Scientist: What surface does this 64-residue minibinder cover?

Colleague: An exposed strand edge and a neighboring hydrophobic patch on a TonB-dependent receptor plug domain-containing protein from Chitinophaga. The structures and outcomes here are computed, so they are plausible but untested by measurement.

Scientist: The target sequence is MQQLAWAQVETQEEEDSVPVYVVDSVVAQPDVMKTIRPDQIAMLTVAKGSKAVEKYGSQAENGVIYIETKDFARQRYQRLFSNRAKEYAHLLKEKNSDIDVQYIVNDSLVTGQQESILAPVNDRNITSVTILTPKELLKTYKIKGKRLGLLVHYKE

The starting binder is MEVRVFEATWEEVIPYILALVFGDDDELKVAMFIEDGKLILRVKKDGEELIIYVLPLDDDEEEQ

Modelled complex:
């Protein structure tokens, strides 16, 4: 039996119980959830507390929902990795895309939905970035057709 | 490690996750995936993983 926010949601939702929504670092209207497509979202971050209220005002007493779209997350982690790996930065400038990069995150090969897998990585939790050559990708991971691998470790 | 699995509508997801945040200045990161046409939310907390299947997607409801 749920006696927390679920009970409140199941009975009725009121504007005084609505959290603050922040989409790609911009405060949004509460009805943004009706217009944003879930498949555009890489990550939500749900937060509560006095720092949120200090930053966003009394509405944040109901919580803050940070939404990163896939496009925003991709630009953010591409910048993060470019600052740490020159070979990666050069490839991105040349191609204006990371399509030729194979990511390996915490020793797991990324085979799809890269934005959702990489969005949790940030400056505060990343521990290392290592470049892998095409030969290393083939030998270790049996991956062909990529110009480089990016081995990312971060603390979850 | 334990994995817990739930189903929820899109409207139920936010209040549910908010209820899991109970420390002052605490936060939870929720990664969002699509697998087999379903929206899936993955949350890791305290050595446990919570997986939420979100049904239905708006595109599926407008499919016809």
């Amino acid at each position: 039996m749920q006696q927390l926010a679920w009970a409140q949601v199941e009975t009725q939702e009121e504007e005084d119980s609505v959290p603050v929504y922040v989409v790609d670092s911009v405060v949004a209207q509460p009805d943004v959830m009706k217009t944003i497509r879930p498949d555009q979202i890489a990550m939500l971050t749900v937060a509560k507390g006095s720092k949120a209220v200090e930053k966003y005002g009394s509405q944040a007493e109901n919580g803050v929902i940070y939404i990163e779209t896939k496009d925003f997350a991709r630009q953010r982690y591409q910048r993060l990795f470019s600052n740490r790996a020159k070979e990666y930065a050069h490839l991105l400038k040349e191609k204006n895309s990371d399509i030729d990069v194979q990511y390996i995150v915490n020793d797991s090969l990324v085979t799809g939905q890269q934005e959702s897998i990489l969005a949790p990585v940030n400056d505060r939790n990343i521990t290392s970035v290592t470049i892998l050559t095409p030969k290393e990708l083939l030998k270790t991971y049996k991956i062909k057709g990529k110009r480089l691998g990016l081995l990312v470790h971060y603390k979850e | 490690m334990e994995v817990r699995v739930f189903e929820a509508t899109w409207e139920e997801v936010i209040p549910y996750i908010l209820a899991l945040v109970f420390g002052d200045d605490d936060e939870l990161k929720v990664a969002m995936f699509i697998e087999d046409g379903k929206l899936i939310l993955r949350v890791k907390k305290d050595g446990e993983e919570l997986i939420i299947y979100v049904l239905p997607l708006d595109d599926d409801e407008e499919e016809q």

How do they meet?

Colleague: The binder's second strand pairs with target Ala42, Leu44 and Val46. Its helix covers target Met33 and Ile65, and the loop between helix and strand meets target Lys48 through Lys51. Substitutions are always in the binder, and each candidate is compared with the parent, the best design so far.

Scientist: Take methionine in place of Glu27, alanine in place of Val30 and isoleucine in place of Phe33. The originals touch target Thr45 and Ala47, Leu44, and Gln113, Ser116 and Ile117, respectively. How is this candidate expected to bind?

Colleague: More weakly than the parent, by prediction. Met27 keeps its contacts, but Ala30 holds Leu44 only through the backbone, and Ile33 reaches only Gln113. Thinner packing along the strand may be responsible.

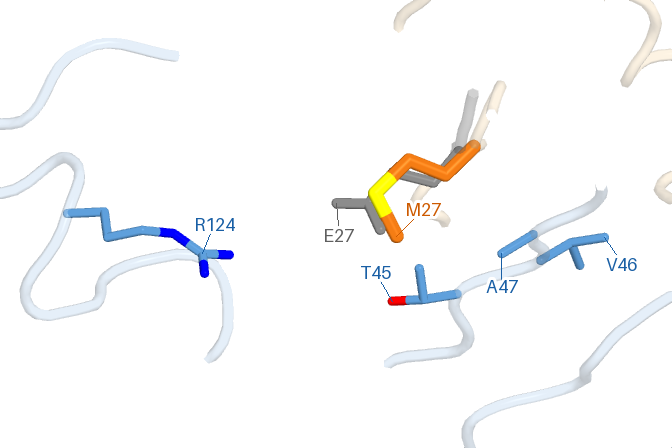
Methionine in place of Glu27 near target Thr45 and Ala47, with the old side chain gray, the new orange and target residues blue. The close-ups each come from a single predicted structure, whose polar contacts are dashed; the text counts only contacts that most of the models share.

Scientist: Consider leucine in place of Ile14, which touches target Met33 and Ile65, and arginine in place of Met32, which touches target Ile41 and Leu44. Which is predicted to bind more tightly, candidate or parent?

Colleague: The parent, by a wide predicted margin. The candidate has no reliable placement. A charge among hydrophobic side chains could be costly, though Leu14 may contribute.

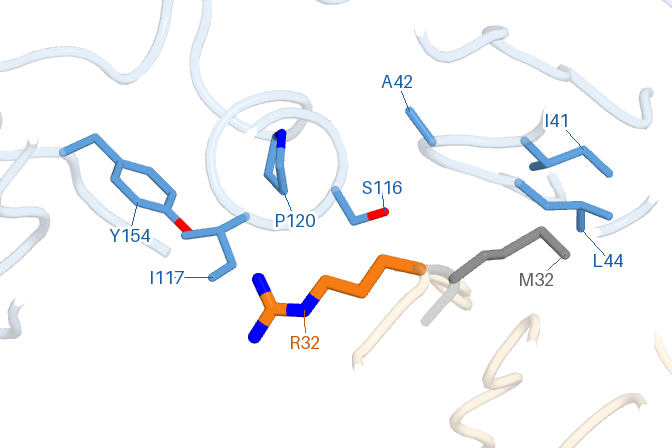
Arginine in place of Met32, with target Ile41, Ala42 and Leu44.

Scientist: Asp25 hydrogen-bonds to target Lys48, Ser50 and Lys51, while Ile34 touches target Asp39. Would arginine in place of Asp25 and leucine in place of Ile34 help or hurt?

Colleague: Hurt badly, the prediction says. Arg25 keeps only a backbone bond to Lys48, and Leu34 loses Asp39. A positive charge probably suits this lysine-bearing loop poorly.

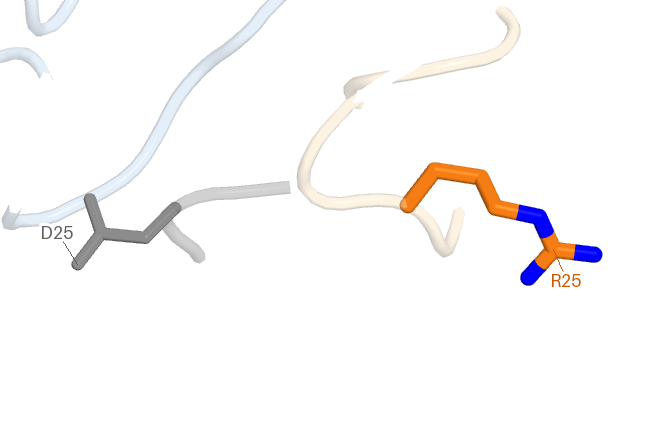
Arginine in place of Asp25, with the old binder overlaid on the new pose and no target residue close enough to draw.

Scientist: What is your best estimate for alanine in place of Val21, which touches target Val46 and Lys48, with leucine in place of that same Asp25?

Colleague: It weakens binding, by this estimate. Ala21 retains only Val46, and Leu25 just grazes Lys48. Leucine's side chain cannot hydrogen-bond, which likely loosens the loop.

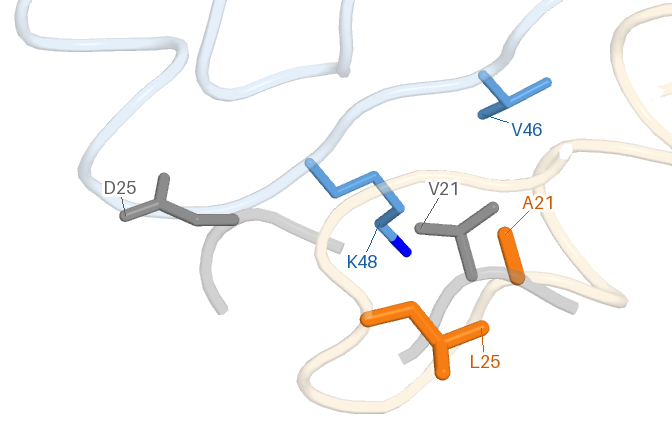
Leucine in place of Asp25 and alanine in place of Val21 near target Val46 and Lys48, with the old binder overlaid on the new pose.

Scientist: Try lysine in place of Glu11, which has no steady contact, phenylalanine in place of Val21 and methionine in place of Phe33, both interface residues. Does that weaken predicted binding?

Colleague: Yes, it is expected to. Phe21 adds target Ala47 but loses its backbone bond to Lys48, while Lys11 and Met33 make no lasting contact. Those losses may outweigh the added packing.

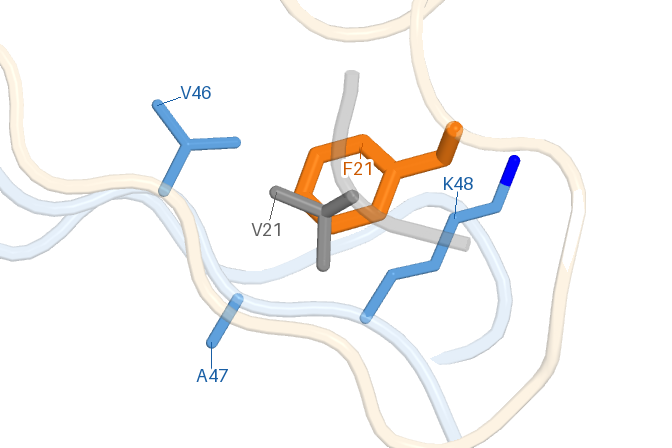
Phenylalanine in place of Val21, with target Val46, Ala47 and Lys48.

Scientist: What happens with alanine in place of Ile14, glycine in place of Asp25 and methionine in place of Ile34? Those meet target Met33 and Ile65, the Lys48 loop, and Asp39, respectively.

Colleague: Predicted binding gets weaker. Ala14 trades target Met33 for Tyr21, Gly25 keeps only its backbone pairing with Lys48, and Met34 loses Asp39. The loop's missing hydrogen bonds are again a plausible cause.

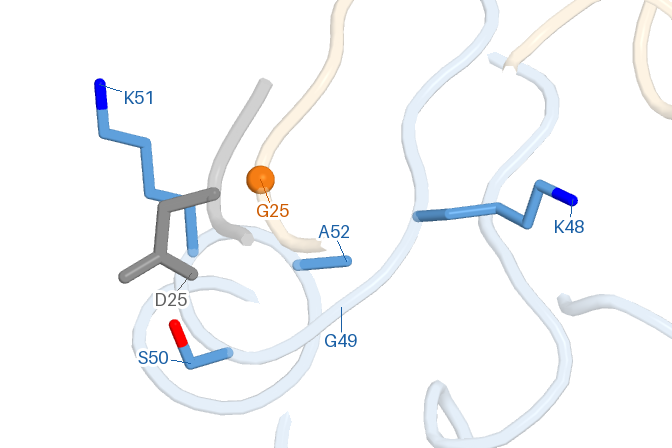
Glycine in place of Asp25, with target Lys48, Ser50 and Lys51.

Scientist: Leu28 pairs with target Val46, Leu39 touches target Pro38, and Lys44 forms a salt bridge with target Glu156. How is a candidate expected to bind with proline in place of Leu28, lysine in place of Leu39 and arginine in place of Lys44?

Colleague: Far more weakly, by prediction, with no dependable pose. Proline lacks the amide hydrogen used in strand pairing, making it a suspect, though the substitutions cannot be separated.

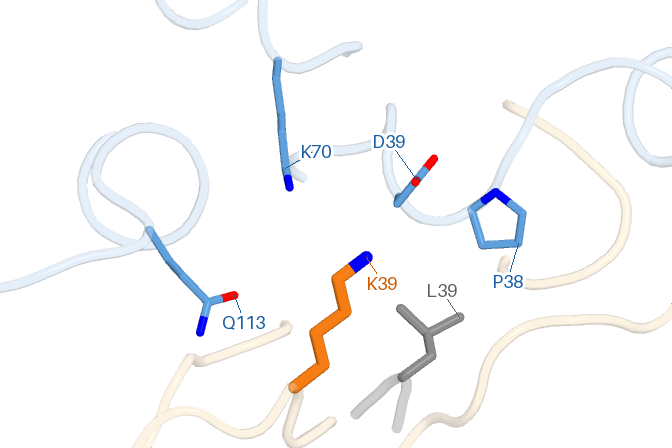
Lysine in place of Leu39, overlaid on the parent's pose near target Pro38 and Asp39.

Scientist: Compare the parent with methionine in place of Ile34, beside target Asp39, plus histidine in place of Lys45, which lacks steady contact. Which has the tighter predicted binding?

Colleague: Neither; they look equivalent in the prediction. Met34 keeps Asp39 and the backbone bond to target Gln113, and His45 stays uninvolved. The earlier loss with Met34 therefore probably came from positions 14 or 25.

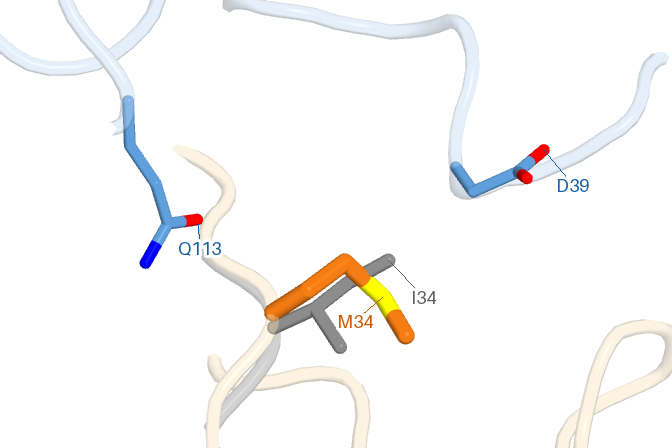
Methionine in place of Ile34, with target Asp39 and Gln113.

Scientist: Would arginine in place of Pro15, lysine in place of Glu27 and leucine in place of Phe33 help or hurt? The proline has no steady contact; the others lie against target Thr45 and Ala47, and Gln113, Ser116 and Ile117.

Colleague: Neither, really, as modelled. Arg15 bonds to target Ser17's backbone, Lys27 preserves its contacts, and Leu33 retains only Gln113. Losing the ring's contacts is apparently tolerable, or offset here.

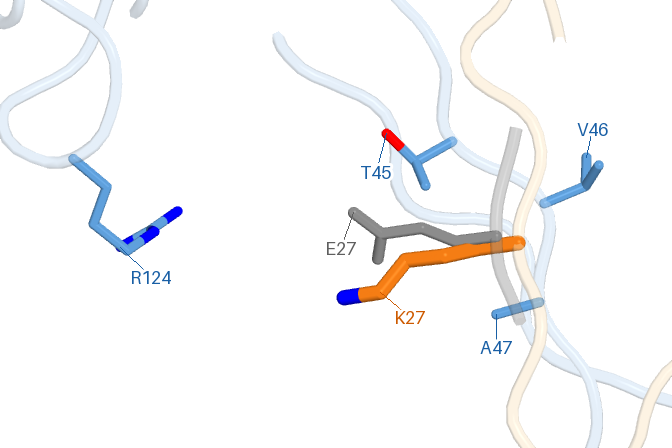
Lysine in place of Glu27, with target Thr45 and Ala47.

Scientist: Could you estimate the effect of proline in place of Glu12, which lacks steady contact, and tryptophan in place of Leu18, which touches target Pro19, Val46, Lys48 and Ile65?

Colleague: Binding is preserved, by this estimate. Trp18 keeps those neighbors and adds target Gly63, while Pro12 stays uninvolved. There seems to be room for a ring, without evident reward.

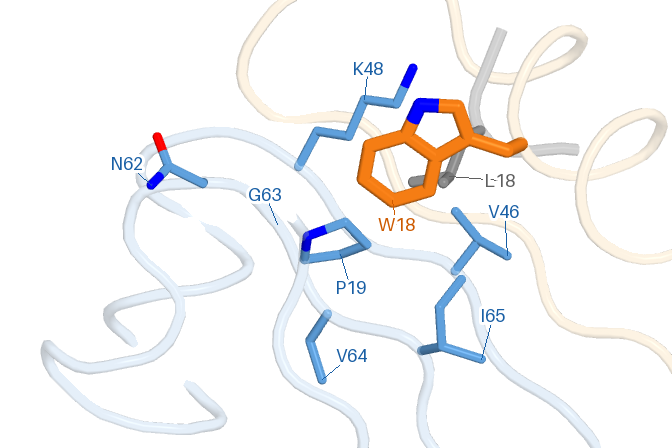
Tryptophan in place of Leu18, with target Pro19, Val46, Lys48, Gly63 and Ile65.

Scientist: Does modelled binding weaken with asparagine in place of that Leu18 and serine in place of Met32, which touches target Ile41 and Leu44 and pairs with Ala42?

Colleague: Yes, according to the prediction. The binder shifts, and Asn18 hydrogen-bonds to target Tyr21 while keeping Pro19. Ser32 bonds to Ile41's backbone but loses Leu44 and the Ala42 pairing, possibly undermining the strand.

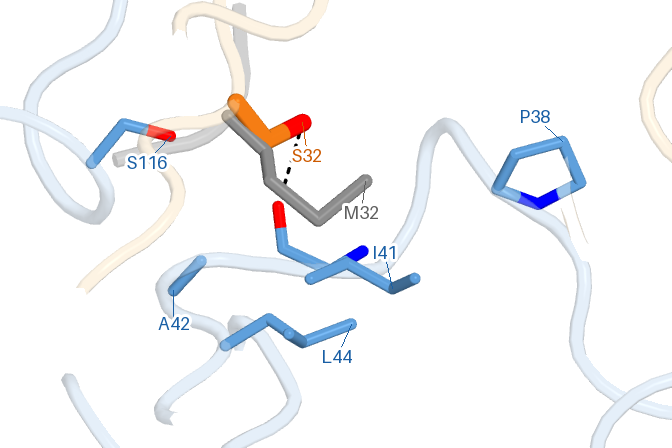
Serine in place of Met32, with target Ile41, Ala42 and Leu44.

Scientist: What happens with tyrosine in place of Asp24, which bonds to target Ser50's backbone, and arginine in place of Lys29, which touches target Met43?

Colleague: Predicted binding gets much weaker. Arg29 adds target Thr45 and Pro120, but Tyr24 loses contact, and binder Asp25 stops pairing with Lys48. Disturbing that loop probably costs more than arginine adds.

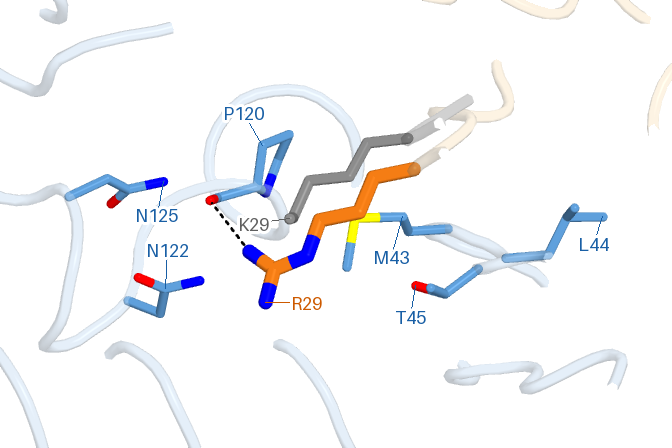
Arginine in place of Lys29, with target Met43, Thr45 and Pro120.

Scientist: Now take asparagine in place of Leu18, beside target Pro19, Val46, Lys48 and Ile65, with leucine in place of Val30, against target Leu44. How is it expected to bind?

Colleague: More tightly, by prediction, so it becomes the parent. The binder shifts, Asn18 again bonds to target Tyr21, and Leu30 keeps Leu44. Both Asn18 candidates shift, suggesting that the polar side chain reseats the helix. Retaining binder Met32 may let that pay off, though Leu30 could also contribute.

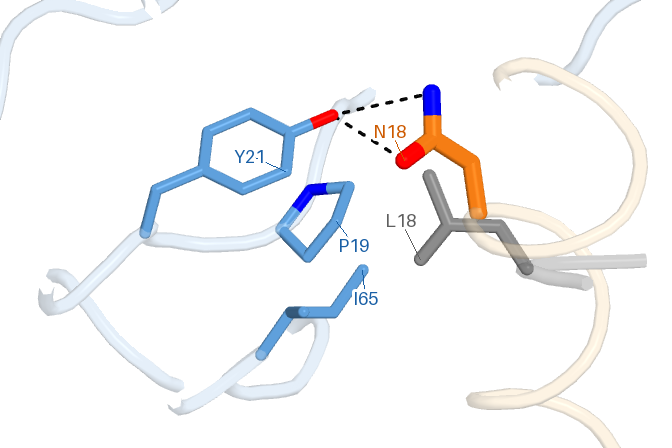
Asparagine in place of Leu18 near target Pro19, Tyr21 and Ile65, with the old binder overlaid on the new pose.

Scientist: Which is predicted to bind more tightly, this parent or a candidate with valine in place of Met1 and asparagine in place of Trp10? Met1 lacks steady contact; Trp10 touches target Met33, Pro38 and Ile41.

Colleague: The parent, by far, in the prediction. The candidate finds no convincing pose. Asparagine likely cannot replace the broad ring covering that hydrophobic patch.

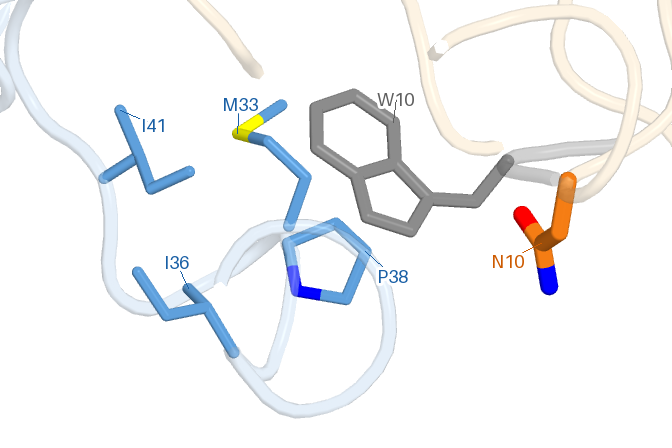
Asparagine in place of Trp10, with target Met33, Pro38 and Ile41.

Scientist: Would alanine in place of Ile14, now against target Met33 and Lys34, help or hurt alongside asparagine in place of Glu63, which has no steady contact?

Colleague: Hurt, as modelled. The binder shifts again, Ala14 touches target Ile65 instead, and Asn63 stays uninvolved. Isoleucine's bulk probably helps seat the helix.

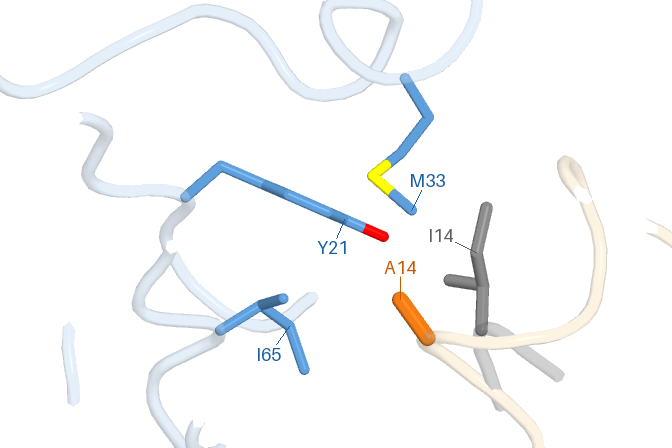
Alanine in place of Ile14 near target Tyr21, Met33 and Ile65, with the old binder overlaid on the new pose.

Scientist: Val21 now touches target Pro19, Val46 and Gly63, Leu30 touches Leu44, and Ala31 grazes Ala42. What is your estimate for alanine in place of Val21, valine in place of Leu30 and leucine in place of Ala31?

Colleague: Weaker binding, by this estimate. Val30 keeps Leu44 and Leu31 reaches target Met43 and Pro120, but Ala21 retains only Pro19. That lost helix packing may dominate.

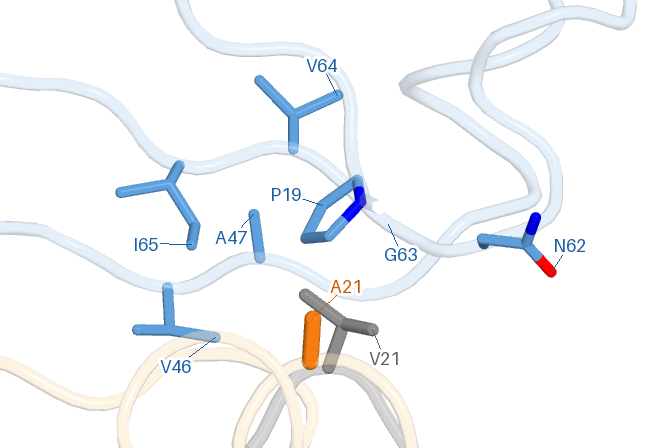
Alanine in place of Val21, with target Pro19, Val46 and Gly63.

Scientist: Does predicted binding weaken with serine in place of Ala8, glutamate in place of Leu28 and serine in place of Leu39? They meet target Trp6, the Val46 backbone, and Pro38 and Asp39, respectively.

Colleague: Yes, the predicted drop is large, leaving no trustworthy pose. Making these hydrophobic positions polar could disrupt the interface or the binder's own fold.

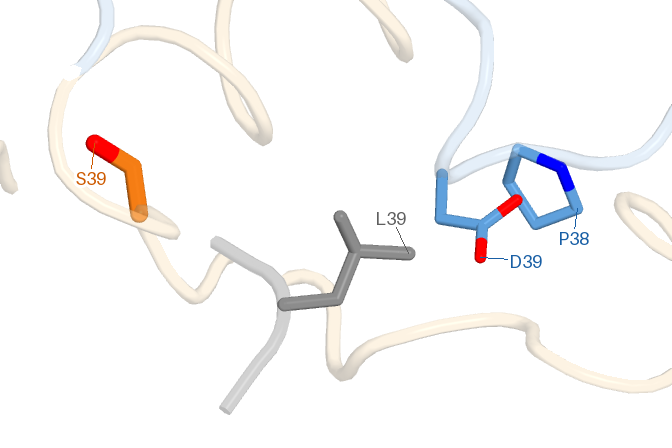
Serine in place of Leu39, overlaid on the parent's pose near target Pro38 and Asp39.

Scientist: What happens with phenylalanine in place of Tyr16, which touches target Trp6 and Val9, and asparagine in place of Glu62, near the like-charged target Asp39?

Colleague: Nothing much; predicted binding is roughly unchanged. Neither new residue makes steady contact. Either the tyrosine's contacts matter little, or relieving the repulsion compensates.

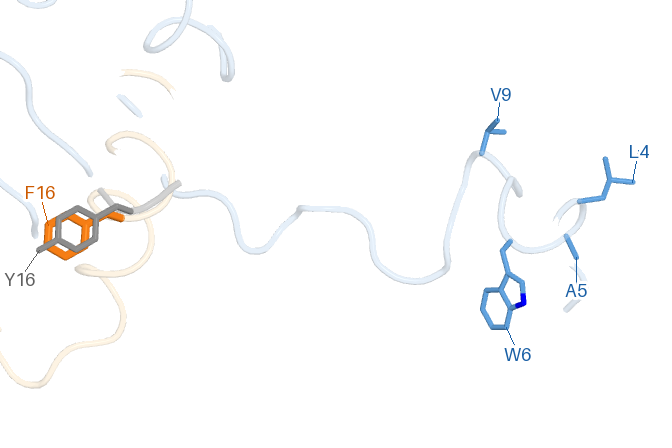
Phenylalanine in place of Tyr16, with target Trp6 and Val9.

Scientist: Take valine in place of Leu30, leucine in place of Ala31 and phenylalanine in place of Met32. The originals touch target Leu44, graze Ala42 and rest against Ile41, respectively. How is this candidate expected to bind?

Colleague: More tightly, by prediction, and it becomes the parent. Val30 keeps Leu44, Leu31 reaches target Met43 and Pro120, and Phe32 spans Ile41, Ala42 and Leu44 with its backbone bonds intact. Fuller hydrophobic packing likely helps. Val30 and Leu31 fared worse alongside Ala21, so keeping Val21, adding Phe32, or both seem to make the difference.

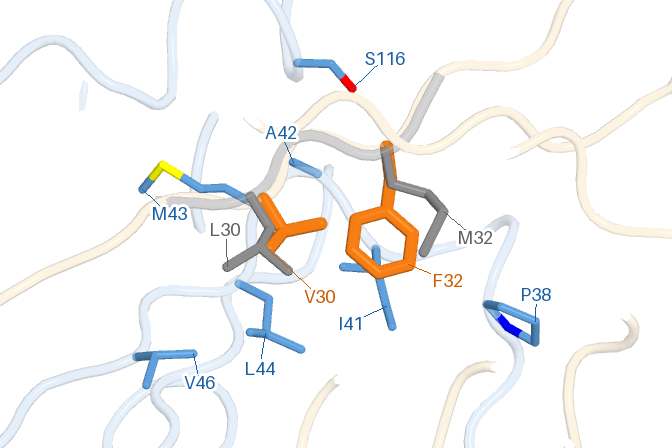
Phenylalanine in place of Met32 and valine in place of Leu30, with target Ile41, Ala42 and Leu44.

Scientist: Which design is best overall?

Colleague: That one, predicted to bind far better than the start. It carries Asn18, Leu31 and Phe32, with position 30 back to valine: MEVRVFEATWEEVIPYINALVFGDDDELKVLFFIEDGKLILRVKKDGEELIIYVLPLDDDEEEQ

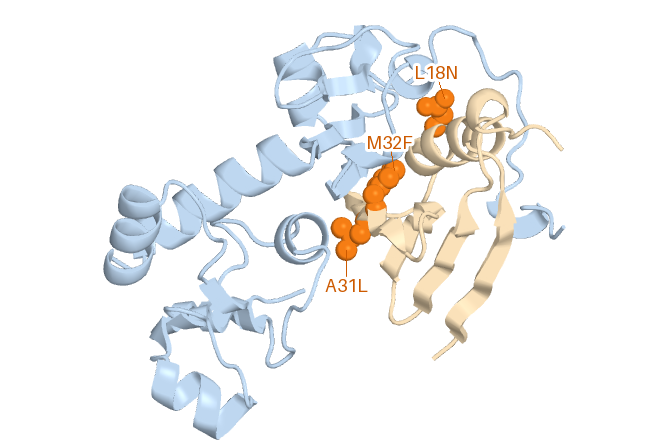
The final complex, target pale blue and binder pale orange, with side chains that differ from the start as orange spheres.

Scientist: So what does this target want?

Colleague: The predictions favor a binder strand whose residues 28, 30 and 32 pair with target Val46, Leu44 and Ala42, with hydrophobic side chains at 30 through 32. On the helix, they favor Trp10 and Ile14 over target Met33, Val21 against target Val46, and, in this combination, a polar Asn18 bonding to target Tyr21. Binder positions 27 and 34 allow some variation.

They disfavor candidates that shrink 10, 14 or 21, put arginine or serine at 32, or replace Leu28 and Leu39 together. Replacing Asp24 or Asp25 also goes with weaker predicted binding in the starting pose, although binder Gly23 and Asp26 hold target Lys48 in the final one. Because the substitutions come in groups, these single-position preferences remain inferences.